The target is an ABC transporter ATPase from a Flavobacteriales bacterium, or possibly one domain of it.

Target sequence: MLVDFNTISDESRLWVYGSESNLTNDQQAVISSKISEYLKTWDYHKNPLTASLIIKEDRFIIIALDDSEFGVGGCSIDSLQRIIQELEQELSISLLNRLNIFFRIDNMIRCVSTLKLSEHANNETLFYDLTIQKKNELSNWLKPIEEGWCANFIQ

Starting minibinder sequence: MSKKTIEKVEKKVRNIDLLSDLLKVFVEVAKEEGNGGRSLRGHIIQAVEAIEKQAKQIKELIKND

Predicted structure:
């Protein structure tokens, strides 16, 4: 069952995907339509799962699943990644590059490779932590690099 | 373990998982470079040190709980 993102439980499981470039309104419409169609098919032994989708800041695709009663299987997780890969090909965008780090400088979002992070950022630079897995972690997902997983890559 | 400690450990486990994936990518890039991956040595060491730090912090959280 597809619900509004504001109404889904704060304990919901999250998947976060970041686009290397800003998503146009047309791209966001395609992304929303394709993922929403897939989320409507999510079930656990024919019990519909409660899920949601939001696109934040023209960059971040956030998928939530209320897994309080039923979880999602590994096959459904693999299918979600496959759908993201299909969107990458259809729209010619990058959503799955594990090297990408997203940070905010001068009220703009910038994406750089982990391999070049120290050239573009420092310990105090605010970055988006895409590794969050619960909706209640969104309130603090923008944090200084020194507080995140990529702190060791700053020289 | 307290709920607060469990949440802290979960975050560090997620960090280790991500760092392991990055390490795999760094190794693959190193294989493709003709210079034995010399440019990736620093990044590989940084990823390993980050994993060690997360693992050490997990042990401390559990011991102090």
């Amino acid at each position: 069952m597809l619900v509004d993102f504001n109404t889904i439980s704060d304990e919901s499981r999250l998947w976060v995907y970041g686009s290397e470039s800003n998503l146009t309104n047309d791209q966001q419409a395609v992304i929303s339509s394709k993922i929403s169609e897939y989320l409507k098919t999510w079930d656990y032994h024919k019990n519909p799962l409660t899920a949601s989708l939001i696109i934040k800041e023209d960059r971040f695709i956030i998928i939530a699943l209320d897994d309080s009663e039923f979880g999602v299987g590994g096959c459904s997780i693999d299918s979600l990644q496959r759908i993201i890969q299909e969107l990458e090909q259809e729209l010619s965008i990058s959503l799955l590059n594990r090297l990408n780090i997203f940070f905010r400088i001068d009220n703009m979002i910038r994406c750089v490779s982990t391999l070049k992070l120290s050239e573009h950022a420092n310990n105090e630079t605010l970055f988006y932590d895409l590794t969050i897995q619960k909706k209640n972690e969104l309130s603090n997902w923008l944090k200084p690099i020194e507080e995140g997983w990529c702190a060791n890559f700053i020289q | 373990m307290s709920k607060k400690t469990i949440e802290k450990v979960e975050k560090k486990v997620r960090n280790i998982d991500l760092l392991s994936d990055l390490l795999k990518v760094f190794v693959e890039v190193a294989k493709e470079e003709g210079n034995g991956g010399r440019s990736l040595r620093g990044h590989i060491i940084q990823a390993v040190e980050a994993i060690e730090k997360q693992a050490k912090q997990i042990k401390e959280l559990i011991k102090n709980d």

All structures here, and all verdicts on whether binding rises, falls or holds, come from computation rather than measurement.

## Mutant 1: positions 11, 14, 18 and 49

Together, the binder swaps K11→E, R14→Y, L18→F and E49→Q are predicted to compromise affinity. The mutant has no reliable docked structure, so we can only read what it gives up. On helix 1, R14 forms a salt bridge with target E137 that tyrosine cannot make, and L18 rests against target T131 and W149. K11 and E49 only graze the target. The starting design remains the parent, the design on which further swaps are made.

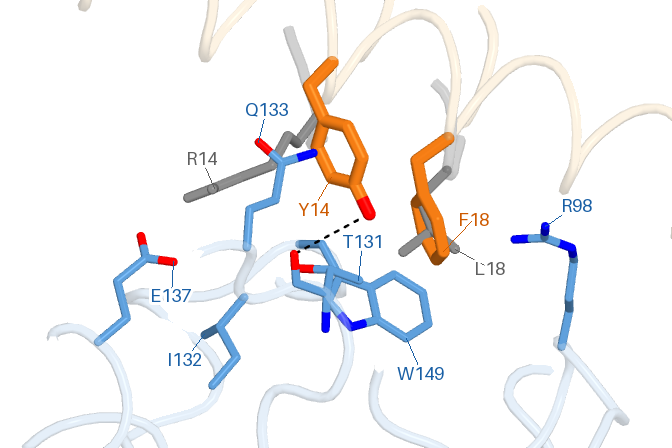
R14→Y and L18→F near target T131, Q133, E137 and W149, with old side chains in gray, new ones in orange and target residues in blue. Here and below, any dashes link polar atoms that lie close in one sampled model; the discussion ignores those that don't recur across predictions.

## Mutant 2: positions 11 and 50

Where K11→E and A50→G are made, predicted affinity climbs. The lysine hardly reaches target E137, whereas the glutamate forms a salt bridge with target K143, despite lying near the like-charged target D129. On helix 2, glycine gives up most of alanine's contact with target N152, while binder Q46 settles against that residue and binder L40 meets target L115. Either swap could supply the gain, and both enter the parent.

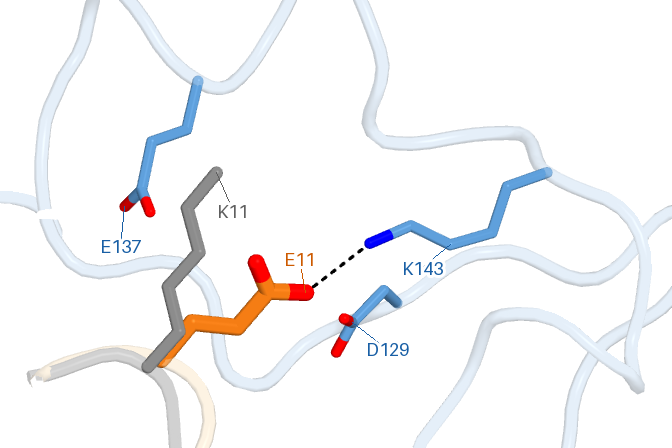
K11→E with target D129, E137 and K143.

## Mutant 3: positions 14 and 21

Under R14→P and D21→V, modelled affinity moves sharply downward, and no dependable complex emerges. The swaps remove the salt bridges from R14 to target E137 and from D21 to target R98, along with R14's hydrogen bond to the backbone of target T131. Proline also lacks the backbone NH that a helix needs, so it may distort helix 1.

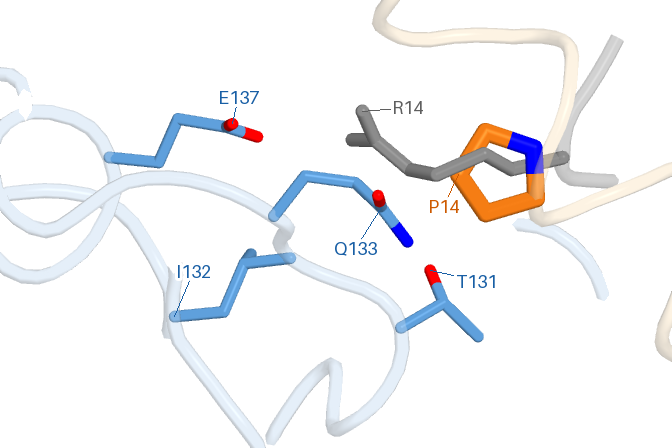
R14→P with target T131, I132, Q133 and E137.

## Mutant 4: positions 3 and 14

With K3→H and R14→H, affinity will probably decrease greatly. The binder's placement becomes uncertain. K3 has no lasting contact with the target, which makes position 14 the likelier cause. Histidine is shorter than arginine and mostly neutral, a poor substitute for reaching target E137.

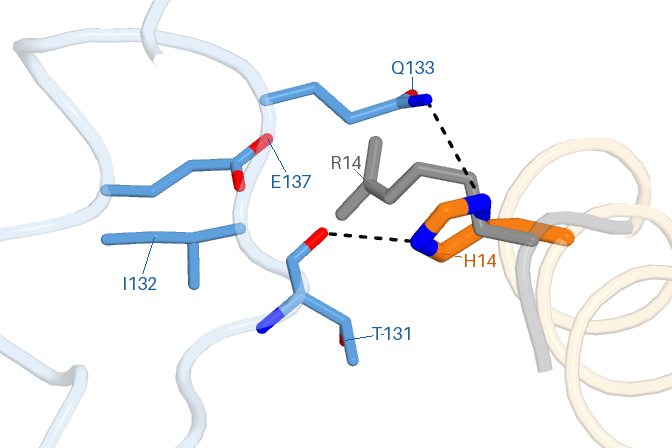
R14→H with target T131, I132, Q133 and E137.

## Mutant 5: positions 14 and 22

Under R14→H and L22→I, predicted binding is far worse, again without a trustworthy structure. L22 nestles among target L99, W149 and F153, where isoleucine's branch close to the backbone might fit poorly. However, R14→H also appears in the previous mutant's large drop, so we learn little about isoleucine itself.

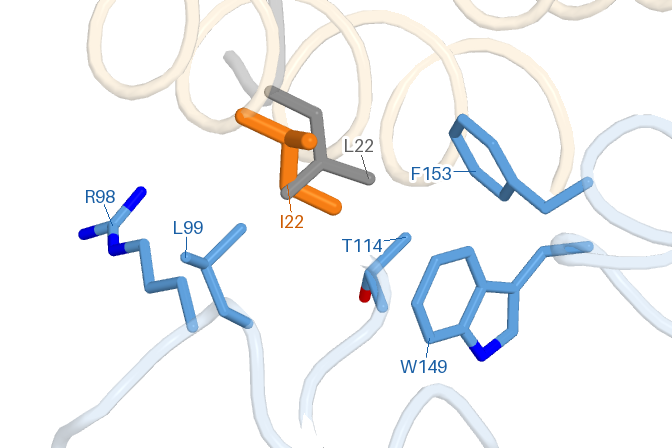
L22→I with target L99, W149 and F153.

## Mutant 6: positions 3, 19, 21 and 25

The complex bearing K3→Y, L19→V, D21→W and V25→N is likely about as tight as the parent's. Position 3 stays off the interface, and valine at 19 still touches target F153. Tryptophan trades the salt bridge with target R98 for packing against target R98 and L99. Asparagine at 25 only brushes target L99, and binder F26 and L40 each give up some packing. Gains and losses may cancel, and the parent stays.

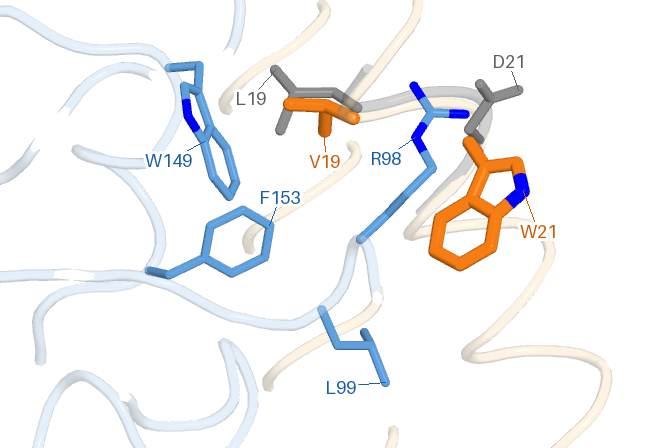
D21→W and L19→V with target R98, L99, W149 and F153.

## Mutant 7: position 19

The L19→N swap is predicted to compromise affinity severely. Leucine lies against the ring of target F153, and with asparagine no convincing complex forms. Since the smaller valine appears tolerated in mutant 6, polarity is a likelier problem than size. An amide buried against a hydrophobic surface sheds water without finding new hydrogen-bond partners.

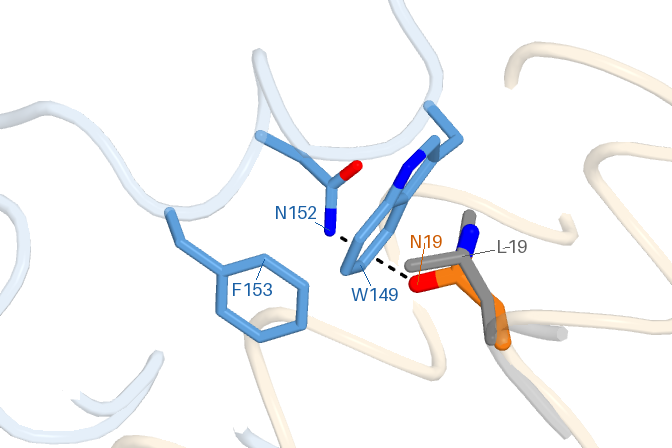
L19→N with target W149, N152 and F153.

## Mutant 8: position 18

Where L18→K is made, computed affinity climbs steeply. The parent's leucine contacts only target W149. Lysine keeps that contact, adds packing against target T131 and donates a hydrogen bond to the backbone of target R98, while binder L19 now reaches target W149 too. Lysine probably suits this spot because its hydrocarbon stem can do leucine's job while its amine reaches a backbone carbonyl. K18 joins the parent.

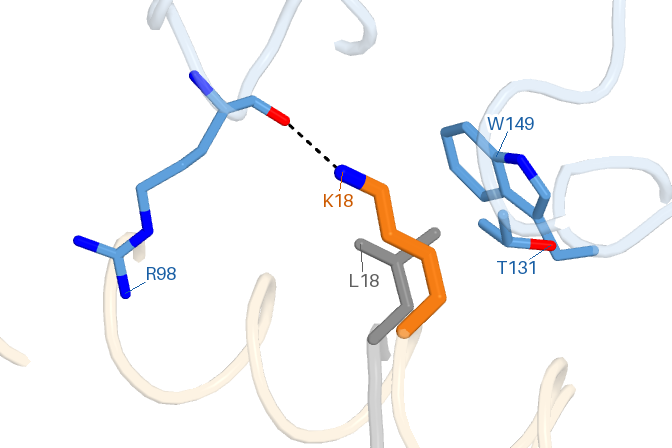
L18→K with target R98, T131 and W149.

## Mutant 9: positions 13, 43, 46 and 54

Under V13→A, H43→F, Q46→M and Q54→N, predicted affinity moves upward. Positions 13 and 54 have no stable target contacts before or after. Phenylalanine at 43 gives up histidine's hydrogen bond to the backbone of target L115, but lies against both target L115 and F153. Methionine at 46 drops glutamine's backbone hydrogen bond and packing with target N152, keeping target F153.

A more hydrophobic cover over target F153 plausibly outweighs the lost hydrogen bonds, though no swap is isolated here. All four are carried forward.

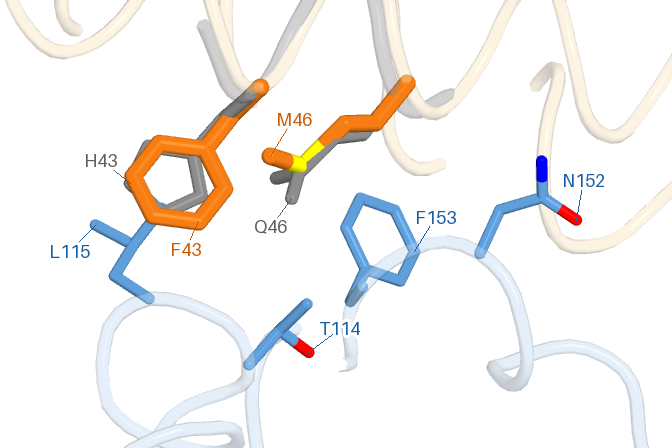
H43→F and Q46→M with target L115, N152 and F153.

## Mutant 10: positions 21 and 46

With D21→E and M46→Q, affinity will probably decrease. Glutamate keeps aspartate's charge and still touches target R98, yet the salt bridge is gone, a reminder that length matters as well as charge. Glutamine regains contact with target N152 but returns a polar group to the area by target F153. Binder R14 also loses the links to target D129 and T131 that it has in this parent.

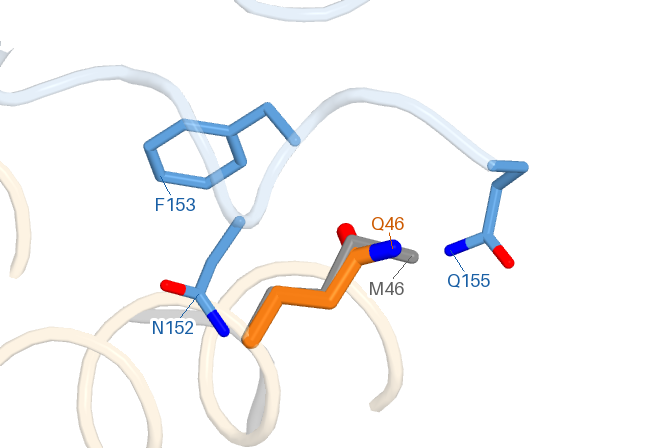
M46→Q with target N152, F153 and Q155.

## Mutant 11: position 22

Under L22→Y, modelled binding is far worse. Tyrosine makes new hydrogen bonds to target T114 and the backbone of target R98 and L99, but it loses leucine's contact with target F153, and binder R14 loses its hydrogen bond to target T131. The larger, polar-tipped ring probably disturbs a snug hydrophobic fit. A longer list of contacts need not mean a better design.

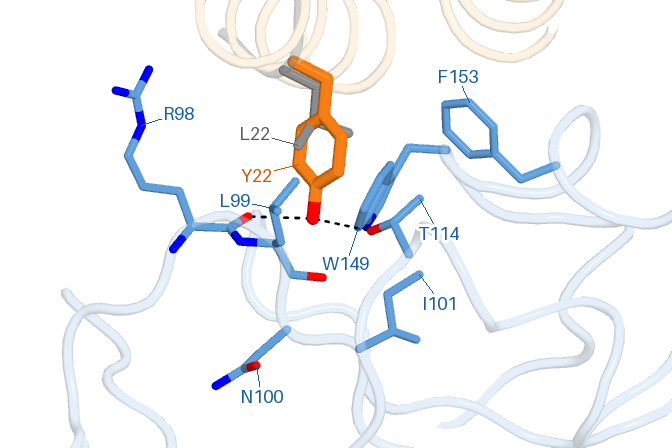
L22→Y with target R98, L99, T114, W149 and F153.

## Mutant 12: positions 14, 26, 43 and 47

The complex bearing R14→Y, F26→I, F43→H and A47→K is likely far looser than the parent's, and its geometry cannot be trusted. Tyrosine forfeits R14's salt bridges with target D129 and E137. F26, F43 and A47 all touch target F153, so the other swaps shrink one hydrophobic neighbor, make another polar and give the third a long, charged side chain. Any of these could contribute.

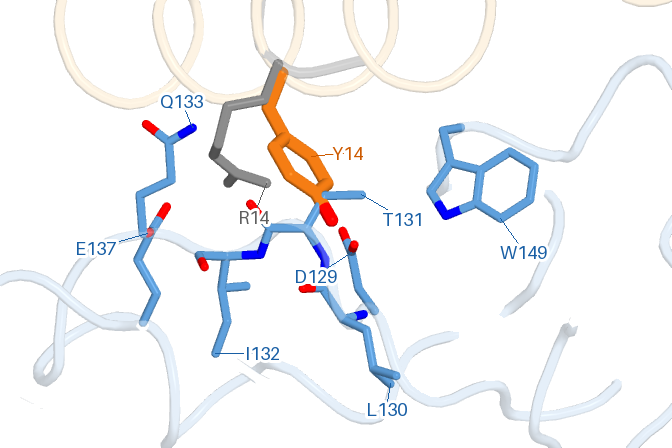
R14→Y laid onto the parent's pose, with target D129, T131, Q133 and E137.

## Mutant 13: positions 43 and 46

The F43→D and M46→I swaps are expected to compromise affinity. Aspartate still touches target L115 but no longer reaches target F153, and it places a charge beside a nonpolar surface. Isoleucine contacts target N152 and F153. Binder R14 again lets go of target D129 and T131. This pair alone cannot show how the cost divides.

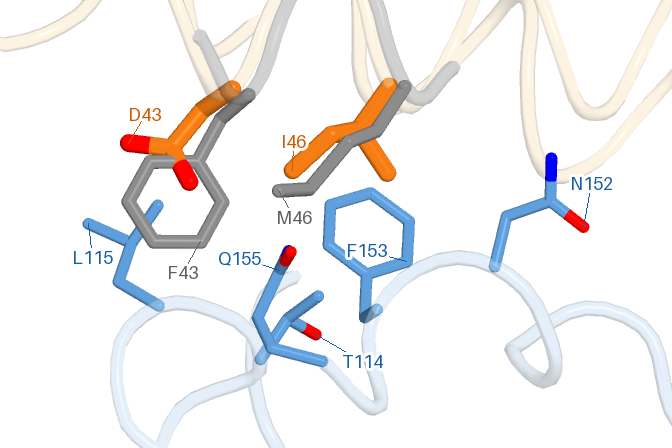
M46→I and F43→D with target L115, N152 and F153.

## Mutant 14: position 40

Where L40→I is made, predicted affinity is preserved. Both side chains rest against target L115, so this helix 2 position seems to accept either shape. Binder R14 loses its links to target D129 and T131 here as well, which suggests that their loss does not by itself explain the drops in mutants 10 and 13. The parent keeps L40.

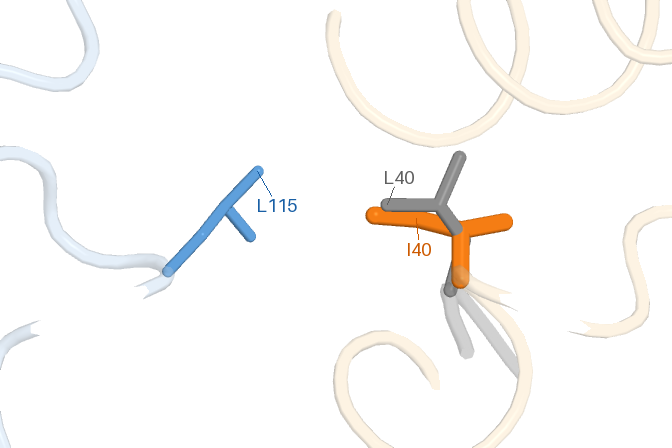
L40→I with target L115.

## Mutant 15: positions 11 and 50

Under E11→D and G50→Y, computed affinity moves far downward, leaving no credible docked arrangement. Aspartate may be too short to keep the salt bridge with target K143. Tyrosine puts a large ring where glycine just skims target N152, and it may crowd the surfaces apart. The two effects cannot be separated.

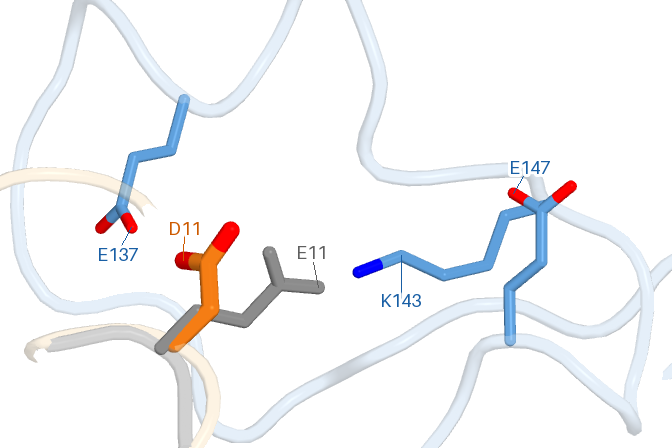
E11→D laid onto the parent's pose, with target E137, K143 and E147.

## Mutant 16: positions 18, 19, 43 and 50

With K18→I, L19→M, F43→W and G50→Y, affinity will probably decrease greatly, and the binding mode is unresolved. Isoleucine cannot make K18's hydrogen bond to the backbone of target R98, while methionine and tryptophan reshape the packing around target F153. G50→Y recurs from the previous mutant, adding to the suspicion that bulk is unwelcome there without proving it.

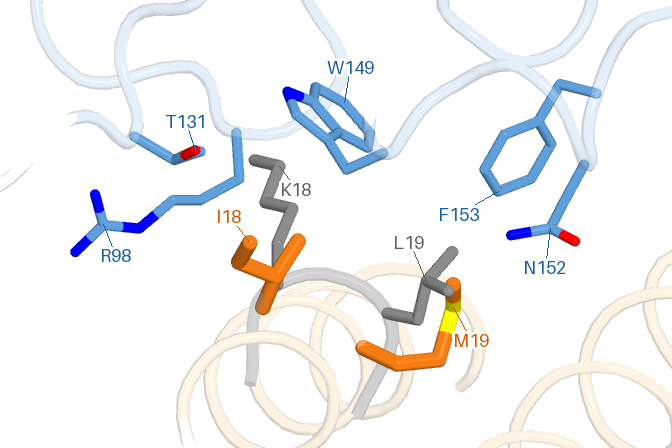
K18→I and L19→M with target R98, T131, W149 and F153.

## Mutant 17: position 46

Under M46→I alone, predicted binding is worse. Isoleucine keeps target F153 and adds target N152, while binder R14's links to target D129 and T131 lapse as in mutant 14, so the contacts do not explain the drop. Methionine's flexible, unbranched chain may simply fit better. This swap could also account for much of mutant 13's loss.

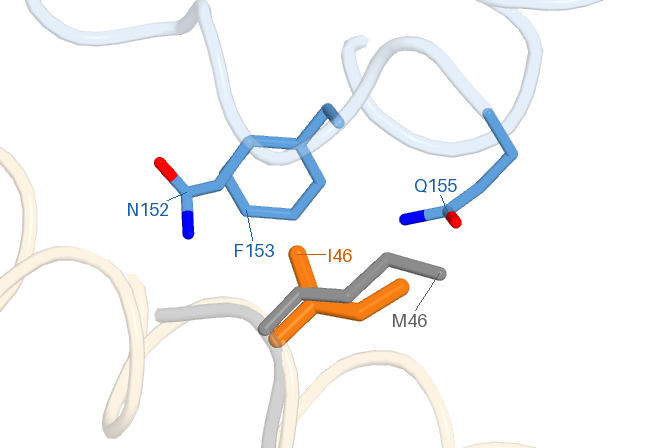
M46→I with target N152, F153 and Q155.

## Mutant 18: positions 18 and 49

The complex bearing K18→F and E49→D is likely looser than the parent's. Phenylalanine keeps the packing against target T131 and W149 but cannot hydrogen-bond to the backbone of target R98, and binder A47 loses touch with target F153. Position 49 only grazes target N152 with either acid, so losing lysine is the more probable cause.

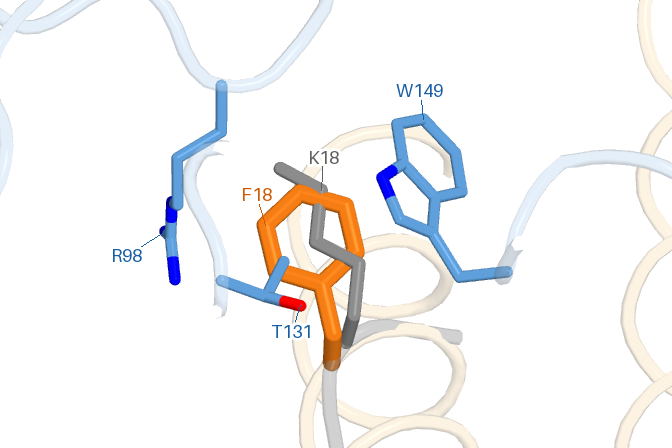
K18→F with target R98, T131 and W149.

## What this target wants

The best design is mutant 9, predicted to bind far better than the start. It carries K11→E, V13→A, L18→K, H43→F, Q46→M, A50→G and Q54→N.

Final sequence: MSKKTIEKVEEKARNIDKLSDLLKVFVEVAKEEGNGGRSLRGFIIMAVEGIEKNAKQIKELIKND

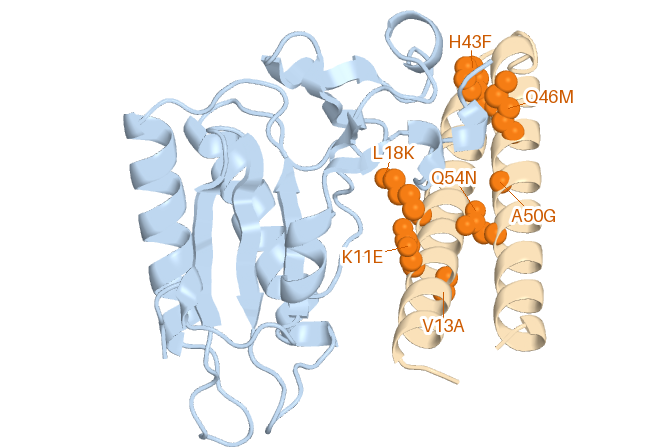
The final complex, with the target in pale blue, the binder in pale orange and side chains that differ from the start as orange spheres.

The predictions favor a hydrophobic surface, built from both binder helices, over target L99, L115, W149 and F153. Binder L19, L22, V25, F26, L40, F43, M46 and A47 supply it. Position 19 should stay nonpolar, position 22 prefers leucine to tyrosine, and position 46 prefers methionine to isoleucine. Position 40 takes leucine or isoleucine.

Along helix 1, they favor long, positive side chains at 14 and 18. Binder R14 pairs with target E137 and D129, and every mutant replacing it fares worse, though always alongside other swaps. Binder K18, the clearest single gain, lies against target W149 and reaches the backbone of target R98. Binder E11 and D21 pair with target K143 and R98, although the latter bridge appears replaceable by packing.

The predictions argue against removing R14 or K18, bringing polar groups into the patch around target F153 and, more tentatively, adding bulk at binder position 50.